User: How can a nanobody grip a largely helical surface that mixes acidic side chains with leucines and tyrosines? The target is a SufE family protein from Chloroflexota, possibly a single domain of it.

Target: MERLMTPKDYLETIAEDLADLTREEKLLTLRDYGEQLPPMDDTLKTEENMVPGCASATYIVCHHNPDGTLHFIGDSQSFISKGYIYVLTQAFNGCTPQELANSQDYVQAFAEKTGVRLSMIASRANVFERIYHFMQMKALAQ

Starting nanobody: DVQLQASGGGSVQAGGSLRLSCVASQNESHFFSPGWYRQVPGSQRERVALIAGSVPVYAGSVEGRFTISRDNAKNSIYLQMNNLKPEDSAVYYCRALYRRVYWGQGTQVTVSS

Modelled complex:
């Protein structure tokens, strides 16, 4: 068993895995990631939980664990956005609010290195980063 | 809480074959980009092969000679290494990702010329 990774180290590892893939391979991988998301309870699919500016309905819920770390649940009508949610929740579940708040540069670097921002239509250019930003907002709202 | 056990290393002459196995203590269907990496002393660990979603991806130096596969029923990932060369000598580590990165303990592969 090797050492535990920070959100930064996790995102950099996944970016490295994806960066060498073709566009088709990246999309298949994101779809496969999204299939691992558990379905979200429909009672949680409210306007307050909806990520603004996404073409497909996308939802994020944040819970605070007793130890002060965060737990996110998410869902989307878009298979690609489900894949983004999977990557972000795998990176940040169990992190502190401060770790989440300090990760803007790592999230931007991930999007640039993997080309996920560039592989989307212009109106979707920042969907990965929008979900991350909304996660920050949900974590603060308590 | 996930443990990976790598095995199947050994010594072979150039042109030989080895099959590496990596058994996970938990269901591998949840691991993304499971893969094999190798390291020689004094160098950084390098990627040999991974399965991205359902697609196997190989380093150029091993393409056509190595085959990665998984058997979810056995919680296992395999690396079939054919036509081995001395430059393939290294410690081989399996890797799995599930919220964190997990590494096996490594298995030594030694290819003599």
């Amino acid at each position: 068993m090797e050492r535990l990774m920070t959100p930064k180290d996790y995102l950099e590892t996944i970016a490295e895995d994806l960066a060498d893939l073709t566009r088709e391979e990246k999309l298949l991988t994101l779809r496969d990631y999204g299939e691992q998301l558990p379905p979200m309870d429909d009672t949680l699919k409210t306007e307050e939980n909806m990520v603004p500016g996404c073409a497909s309905a996308t939802y994020i819920v944040c819970h605070h664990n007793p130890d002060g770390t965060l737990h996110f649940i998410g869902d989307s009508q878009s298979f690609i956005s489900k894949g983004y949610i999977y990557v972000l929740t795998q990176a940040f579940n169990g992190c502190t609010p401060q770790e989440l708040a300090n990760s803007q540069d790592y999230v931007q670097a991930f999007a640039e290195k993997t080309g996920v921002r560039l592989s989307m239509i212009a109106s979707r250019a920042n969907v990965f980063e929008r979900i991350y930003h909304f996660m920050q907002m949900k974590a603060l709202a308590q | 809480d996930v443990q990976l056990q790598a095995s199947g290393g050994g010594s072979v002459q150039a042109g030989g074959s080895l099959r590496l196995s990596c058994v996970a203590s938990q269901n591998e269907s949840h691991f993304f980009s499971p893969g094999w990496y190798r390291q020689v002393p004094g160098s950084q660990r390098e990627r040999v092969a991974l399965i991205a979603g359902s697609v196997p991806v190989y380093a150029g130096s091993v393409e056509g000679r190595f085959t990665i596969s998984r058997d979810n029923a056995k919680n296992s990932i395999y690396l079939q290494m054919n036509n081995l060369k001395p430059e393939d000598s290294a410690v081989y580590y399996c890797r799995a990702l599930y919220r964190r990165v997990y590494w096996g303990q490594g298995t030594q592969v030694t290819v003599s010329s």

Model: It has to cover nonpolar patches while giving nearby charged and polar groups partners in place of water. All structures and outcomes here are computed, and none is measured. Numbering runs sequentially along each chain, without an antibody scheme. Each variant is built on and compared with the reference, the best design so far.

User: Would changing the binder's Gly53 to Arg and Arg99 to Ile help or hurt?

Model: Hurt, badly, in the prediction. Gly53 in CDR2 grazes target Thr29 and Asp32, while Arg99 in CDR3 rests on target Gln90 and hydrogen-bonds to the backbone of Asn93. Isoleucine's side chain cannot make that bond, but the variant has no reliable placement, and either substitution could be responsible.

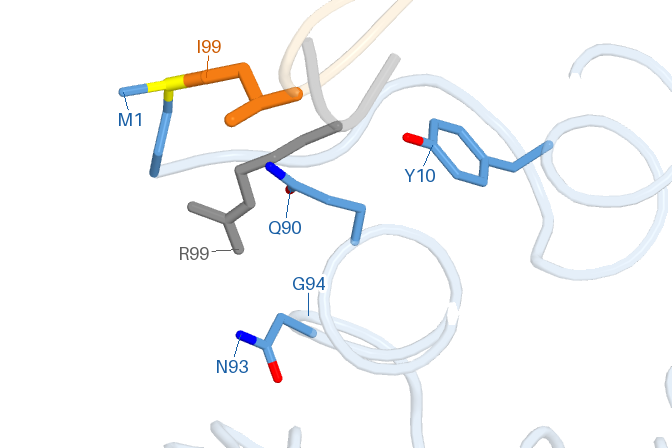
Arg99 to Ile near target Gln90 and Asn93, with the old side chain gray, the new one orange and target residues blue. In every panel, a dashed line is a polar contact in that particular model; the text follows the consensus of the predictions, so the two can differ.

User: Up, down or flat: how does binding move with Ala52 to Lys and Tyr102 to Asn?

Model: Far down, as modelled. Ala52 in CDR2 touches target Leu21 and bonds to Thr29 through its backbone; Tyr102 in CDR3 has no lasting contact. A long, charged lysine may fit poorly there, though the complex is too uncertain to tell.

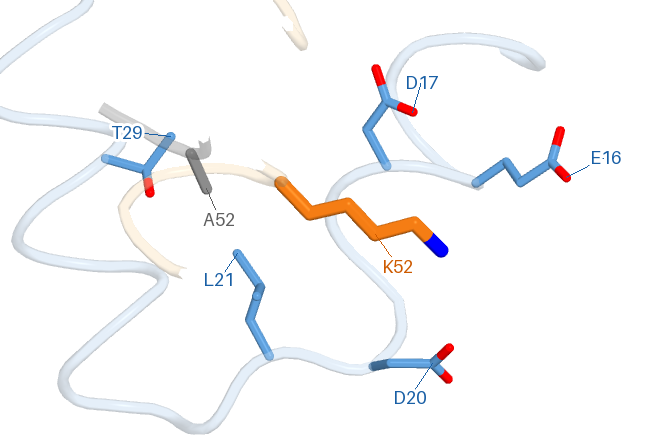
Ala52 to Lys near target Leu21 and Thr29.

User: Does Ala52 to Ser alone improve on the reference?

Model: No, predicted binding declines. Serine hydrogen-bonds to target Thr29 but gives up the packing on Leu21. New contacts elsewhere do not compensate, suggesting that this position prefers a nonpolar side chain.

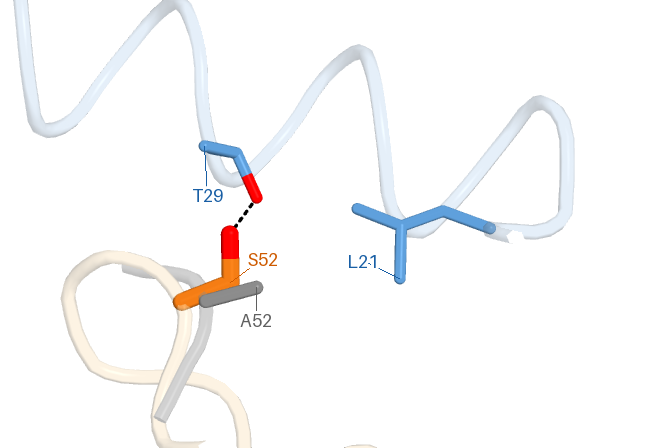
Ala52 to Ser beside target Leu21 and Thr29.

User: Tighter, looser or the same with Gly53 to Leu, Tyr98 to Phe and Arg99 to Leu?

Model: Much looser, by prediction. Tyr98 in CDR3 only brushes target Tyr86 in the reference. The variant removes its hydroxyl, adds bulk at 53 and drops the charge at 99. No dependable structure emerges to separate these effects.

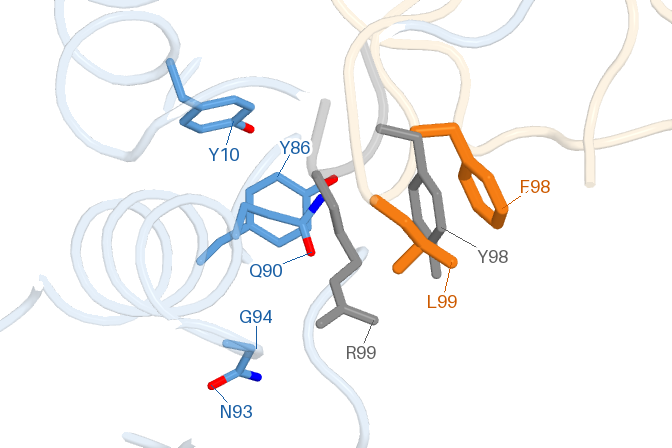
Arg99 to Leu and Tyr98 to Phe near target Tyr86, Gln90 and Asn93.

User: Do Leu50 to Trp, Ser54 to Ile and Arg99 to Tyr help or hurt?

Model: They are predicted to hurt. In the reference's CDR2, Leu50 skims target Asp17 and the Ser54 backbone bonds to Asp32. Larger hydrophobic groups may suit these acidic neighbours poorly, but the new arrangement is unresolved, and Arg99 changes too.

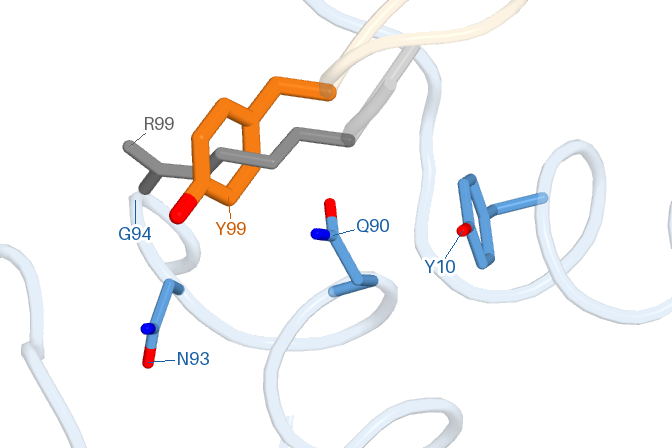
Arg99 to Tyr near target Gln90 and Asn93.

User: Is binding up, down or flat with Ser33 to Thr and Arg95 to Pro?

Model: Sharply down in the model, with no trustworthy docking. Ser33 in CDR1 lies against target Asp17, and Arg95 in CDR3 forms a salt bridge with the same residue. Proline removes that charge pairing and constrains the backbone, a plausible cause, although threonine may contribute.

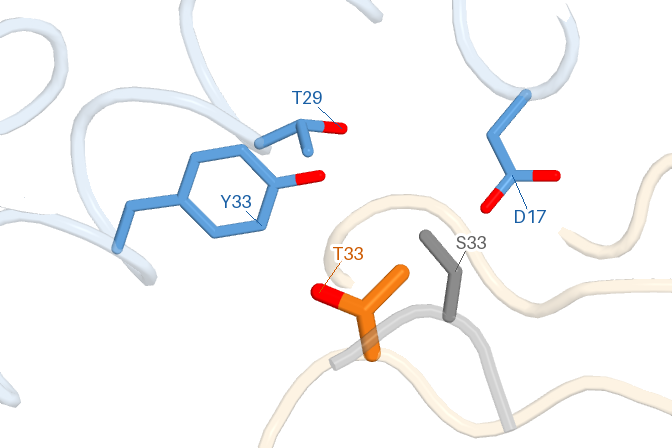
Ser33 to Thr near target Asp17, Thr29 and Tyr33.

User: Is binding improved by Ala52 to Gln with Arg100 to Met?

Model: No, it is expected to weaken. Arg100 in CDR3 leans on target Leu4 in the reference. Glutamine is another polar residue at 52, echoing serine, but without a well-defined complex the contacts cannot explain the decline.

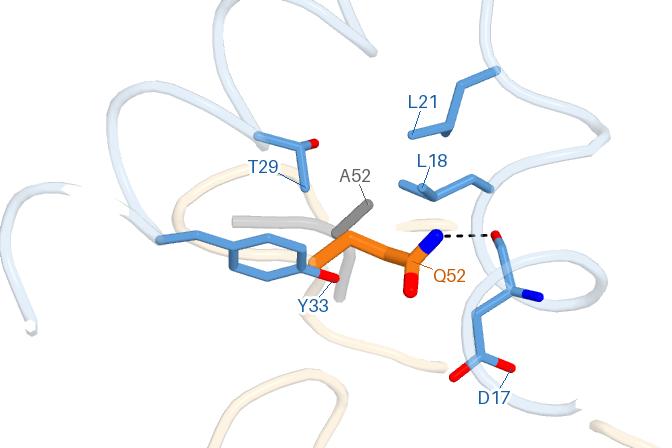
Ala52 to Gln near target Leu18, Leu21 and Thr29.

User: What is the verdict on Phe32 to Ala with Ala52 to Pro?

Model: Much tighter, as predicted, and this becomes the reference. Phe32 in CDR1 packs against target Tyr33, Gln36 and Tyr86; alanine still touches both tyrosines and adds backbone hydrogen bonds to them. Pro52 trades target Leu21 and Thr29 for Leu18. Binder Leu50 also settles on target Asp17, and binder Tyr98 on target Gln90. Perhaps the smaller side chain lets CDR1 approach while proline stiffens CDR2, but the credit belongs to the pair.

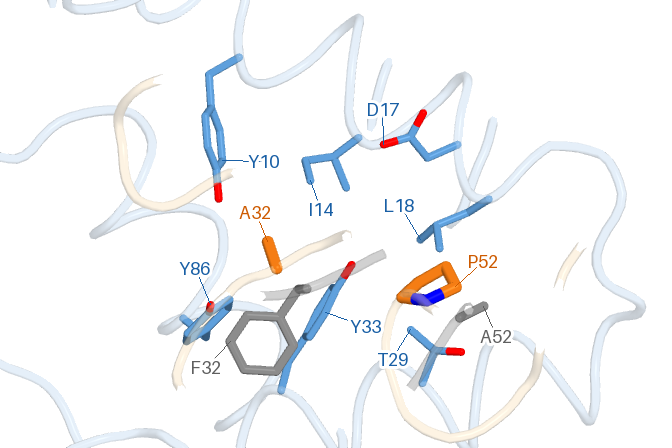
Phe32 to Ala and Ala52 to Pro among target Leu18, Thr29, Tyr33 and Tyr86.

User: Would Arg99 to Phe with Tyr102 to Arg help or hurt?

Model: Neither, really, in the prediction, so the reference stays. Phe99 keeps the packing on target Gln90 and Asn93 and the backbone bond to Gln90, losing the side-chain bond to Asn93. Position 102 still makes no stable contact, and gains and losses elsewhere may cancel. Arginine at 99 therefore seems replaceable in this setting.

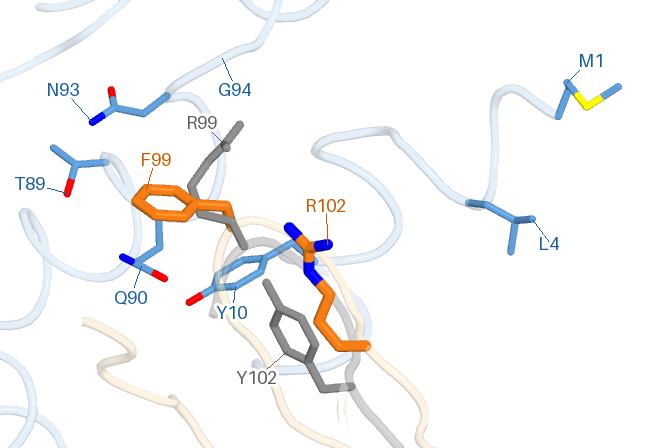
Arg99 to Phe and Tyr102 to Arg, with target Leu4, Gln90 and Asn93.

User: Up, down or flat for Arg100 to Asn?

Model: Flat, as computed, and it is not adopted. Arginine lies against target Arg3 and Leu4. Asparagine keeps Leu4 and hydrogen-bonds to the Arg3 backbone, apparently an even exchange.

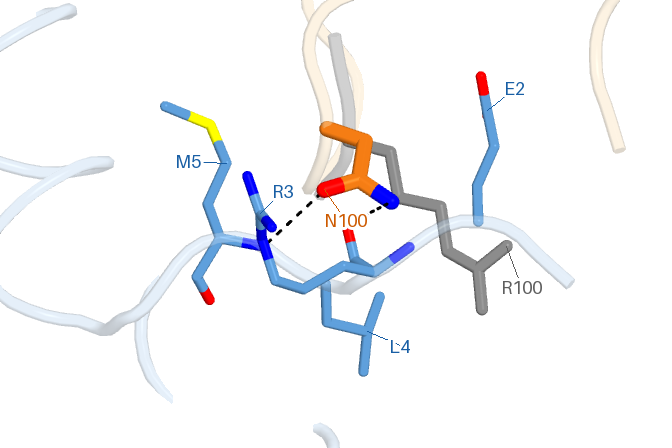
Arg100 to Asn beside target Arg3 and Leu4.

User: Does binding improve with His30 to Ile, Leu97 to Phe and Arg100 to Asn together?

Model: Yes, predicted binding improves, and all three enter the reference. Leu97 in CDR3 by now touches only target Met5, whereas phenylalanine spans Met5, Tyr10, Thr13 and Ile14, a largely nonpolar patch suited to a ring. Asn100 bonds to the target's Arg3 backbone and touches Met5. In CDR1, Ile30 loses histidine's contacts with target Gln36 and Tyr86, while binder Phe31 picks up target Tyr33 and Gln36. The ring at 97 is an attractive explanation, but no variant isolates it.

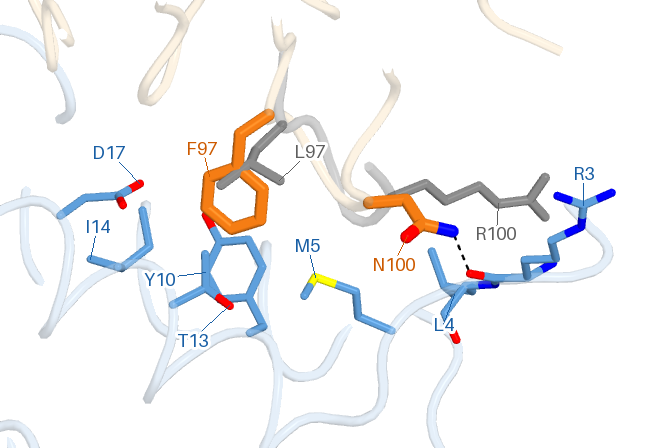
Leu97 to Phe and Arg100 to Asn near target Arg3, Met5, Tyr10, Thr13 and Ile14.

User: Tighter, looser or the same with Pro56 to Leu?

Model: Tighter in the model, giving a new reference. Pro56 in CDR2 hardly reaches target Leu21, and leucine has no persistent contact, so the effect is probably indirect. The loop seems to resettle: binder Pro52 and Val55 now pack on target Leu21, and Pro52 leaves target Leu18 and gains a backbone bond to Thr29.

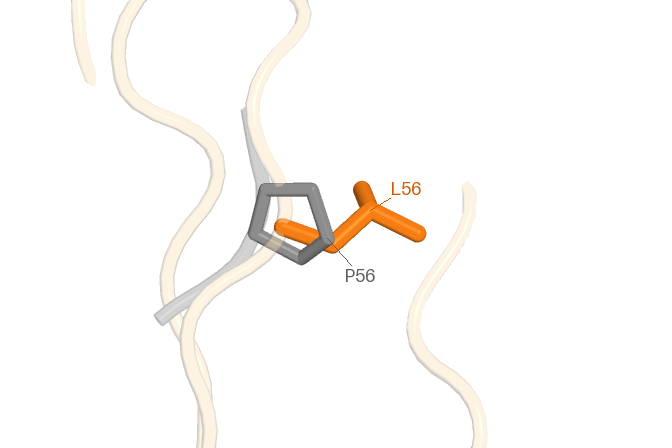
Pro56 to Leu, with no target residue close enough to draw.

User: Does Gly53 to Arg by itself help or hurt?

Model: It hurts greatly, by prediction. Glycine sits lightly against target Thr29, Asp32 and Tyr33. Arginine packs on Asp32, Tyr33 and Gln36 and hydrogen-bonds to Gln36, but binder Phe31 loses target Gln36, and binder Ala32 loses its bond and packing with target Tyr33. The new side chain appears to displace CDR1 from more valuable contacts.

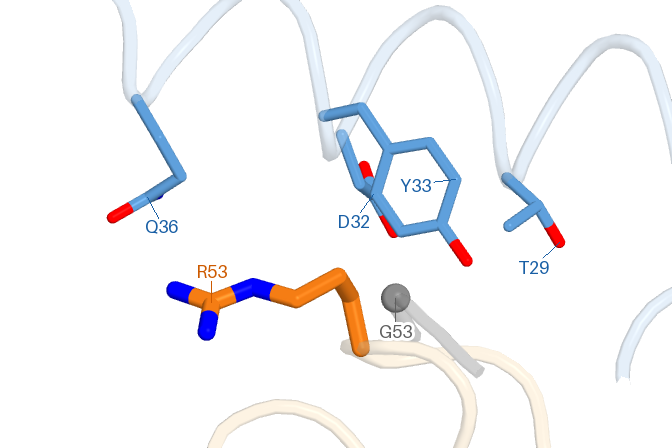
Gly53 to Arg beside target Asp32, Tyr33 and Gln36.

User: Up, down or flat with Phe31 to Met, Gly53 to Ser and Val55 to Ile?

Model: Steeply down, as predicted. Met31 lets go of target Gln36, Ser53 bonds to target Asp32, and Ile55 keeps target Glu25 but swaps Leu21 for Leu28. Binder Ala32 again loses target Tyr33. Even a small side chain at 53 may be disruptive, though the other substitutions could share the blame.

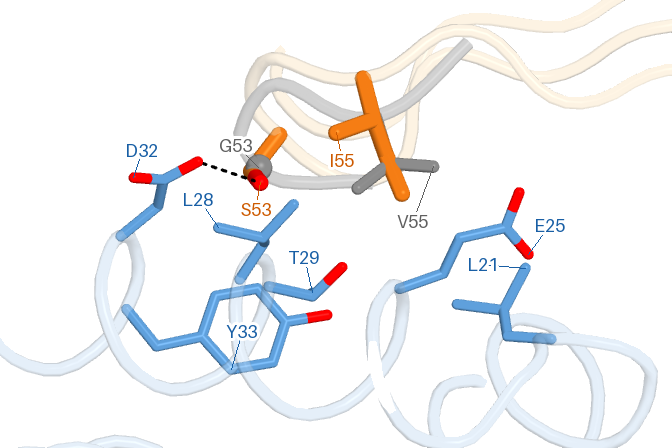
Val55 to Ile and Gly53 to Ser near target Leu21, Glu25, Leu28 and Asp32.

User: Do Val57 to Thr, Arg95 to Ala and Phe97 to Tyr improve binding?

Model: No, computed binding falls heavily, and no convincing complex forms. Val57 in CDR2 covers target Leu21 in the reference. The variant adds hydroxyls at two nonpolar contacts and removes the salt bridge to target Asp17; any of these could be costly.

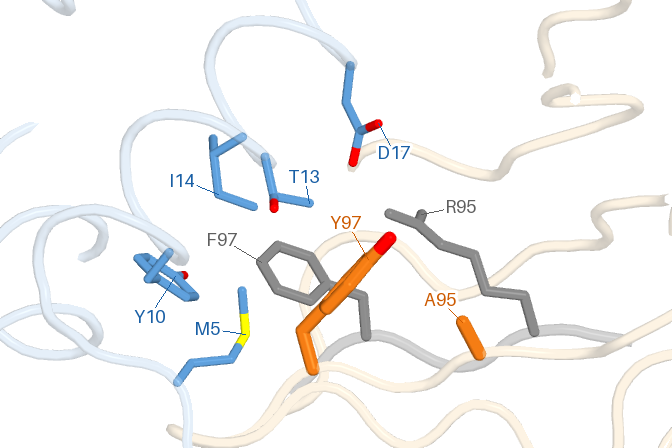
Phe97 to Tyr and Arg95 to Ala near target Tyr10, Ile14 and Asp17.

User: And the verdict on Arg95 to Gly?

Model: Far looser, in the prediction, with the binder's placement uncertain. Glycine adds flexibility, but like proline and alanine it cannot pair with target Asp17. That shared loss points to the salt bridge as an anchor.

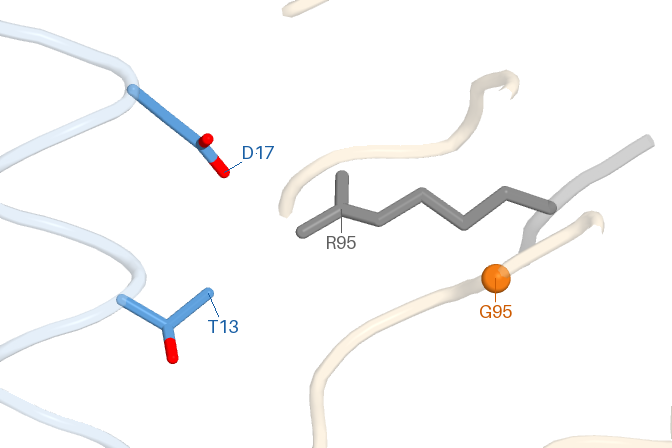
Arg95 to Gly near target Thr13 and Asp17.

User: Which design comes out best?

Model: The one carrying His30 to Ile, Phe32 to Ala, Ala52 to Pro, Pro56 to Leu, Leu97 to Phe and Arg100 to Asn. Its interface is confidently modelled, and it is predicted to bind far better than the start.

Final sequence: DVQLQASGGGSVQAGGSLRLSCVASQNESIFASPGWYRQVPGSQRERVALIPGSVLVYAGSVEGRFTISRDNAKNSIYLQMNNLKPEDSAVYYCRAFYRNVYWGQGTQVTVSS

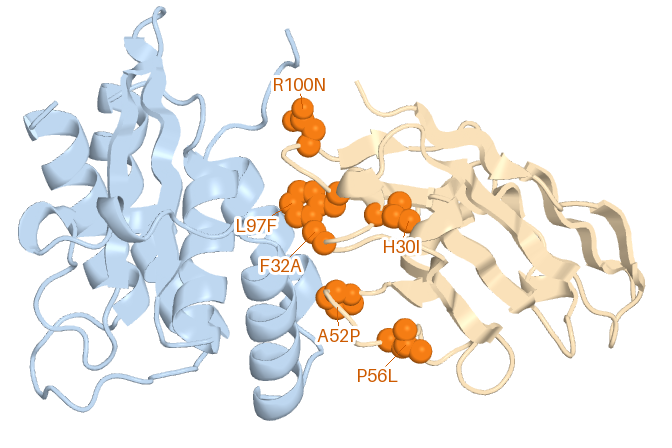
The whole final complex, with the target pale blue, the binder pale orange and side chains differing from the start as orange spheres.

User: What does this target want from a binder?

Model: The predictions favor positive charge at target Asp17, supplied by binder Arg95 and joined in the final design by framework Arg47. They favor nonpolar cover for target Leu21 from binder Pro52, Val55 and Val57, and an aromatic ring at binder 97 over target Met5, Tyr10, Thr13 and Ile14. A small residue at binder 32, introduced with Pro52, allows a backbone bond to target Tyr33, while binder Phe31 meets target Gln36 and binder Ser54 bonds to target Asp32. Binder positions 99 and 100 tolerate some variety.

They argue against removing Arg95, placing polar residues at 52 or replacing Gly53, where even added hydrogen bonds accompany weaker predicted binding.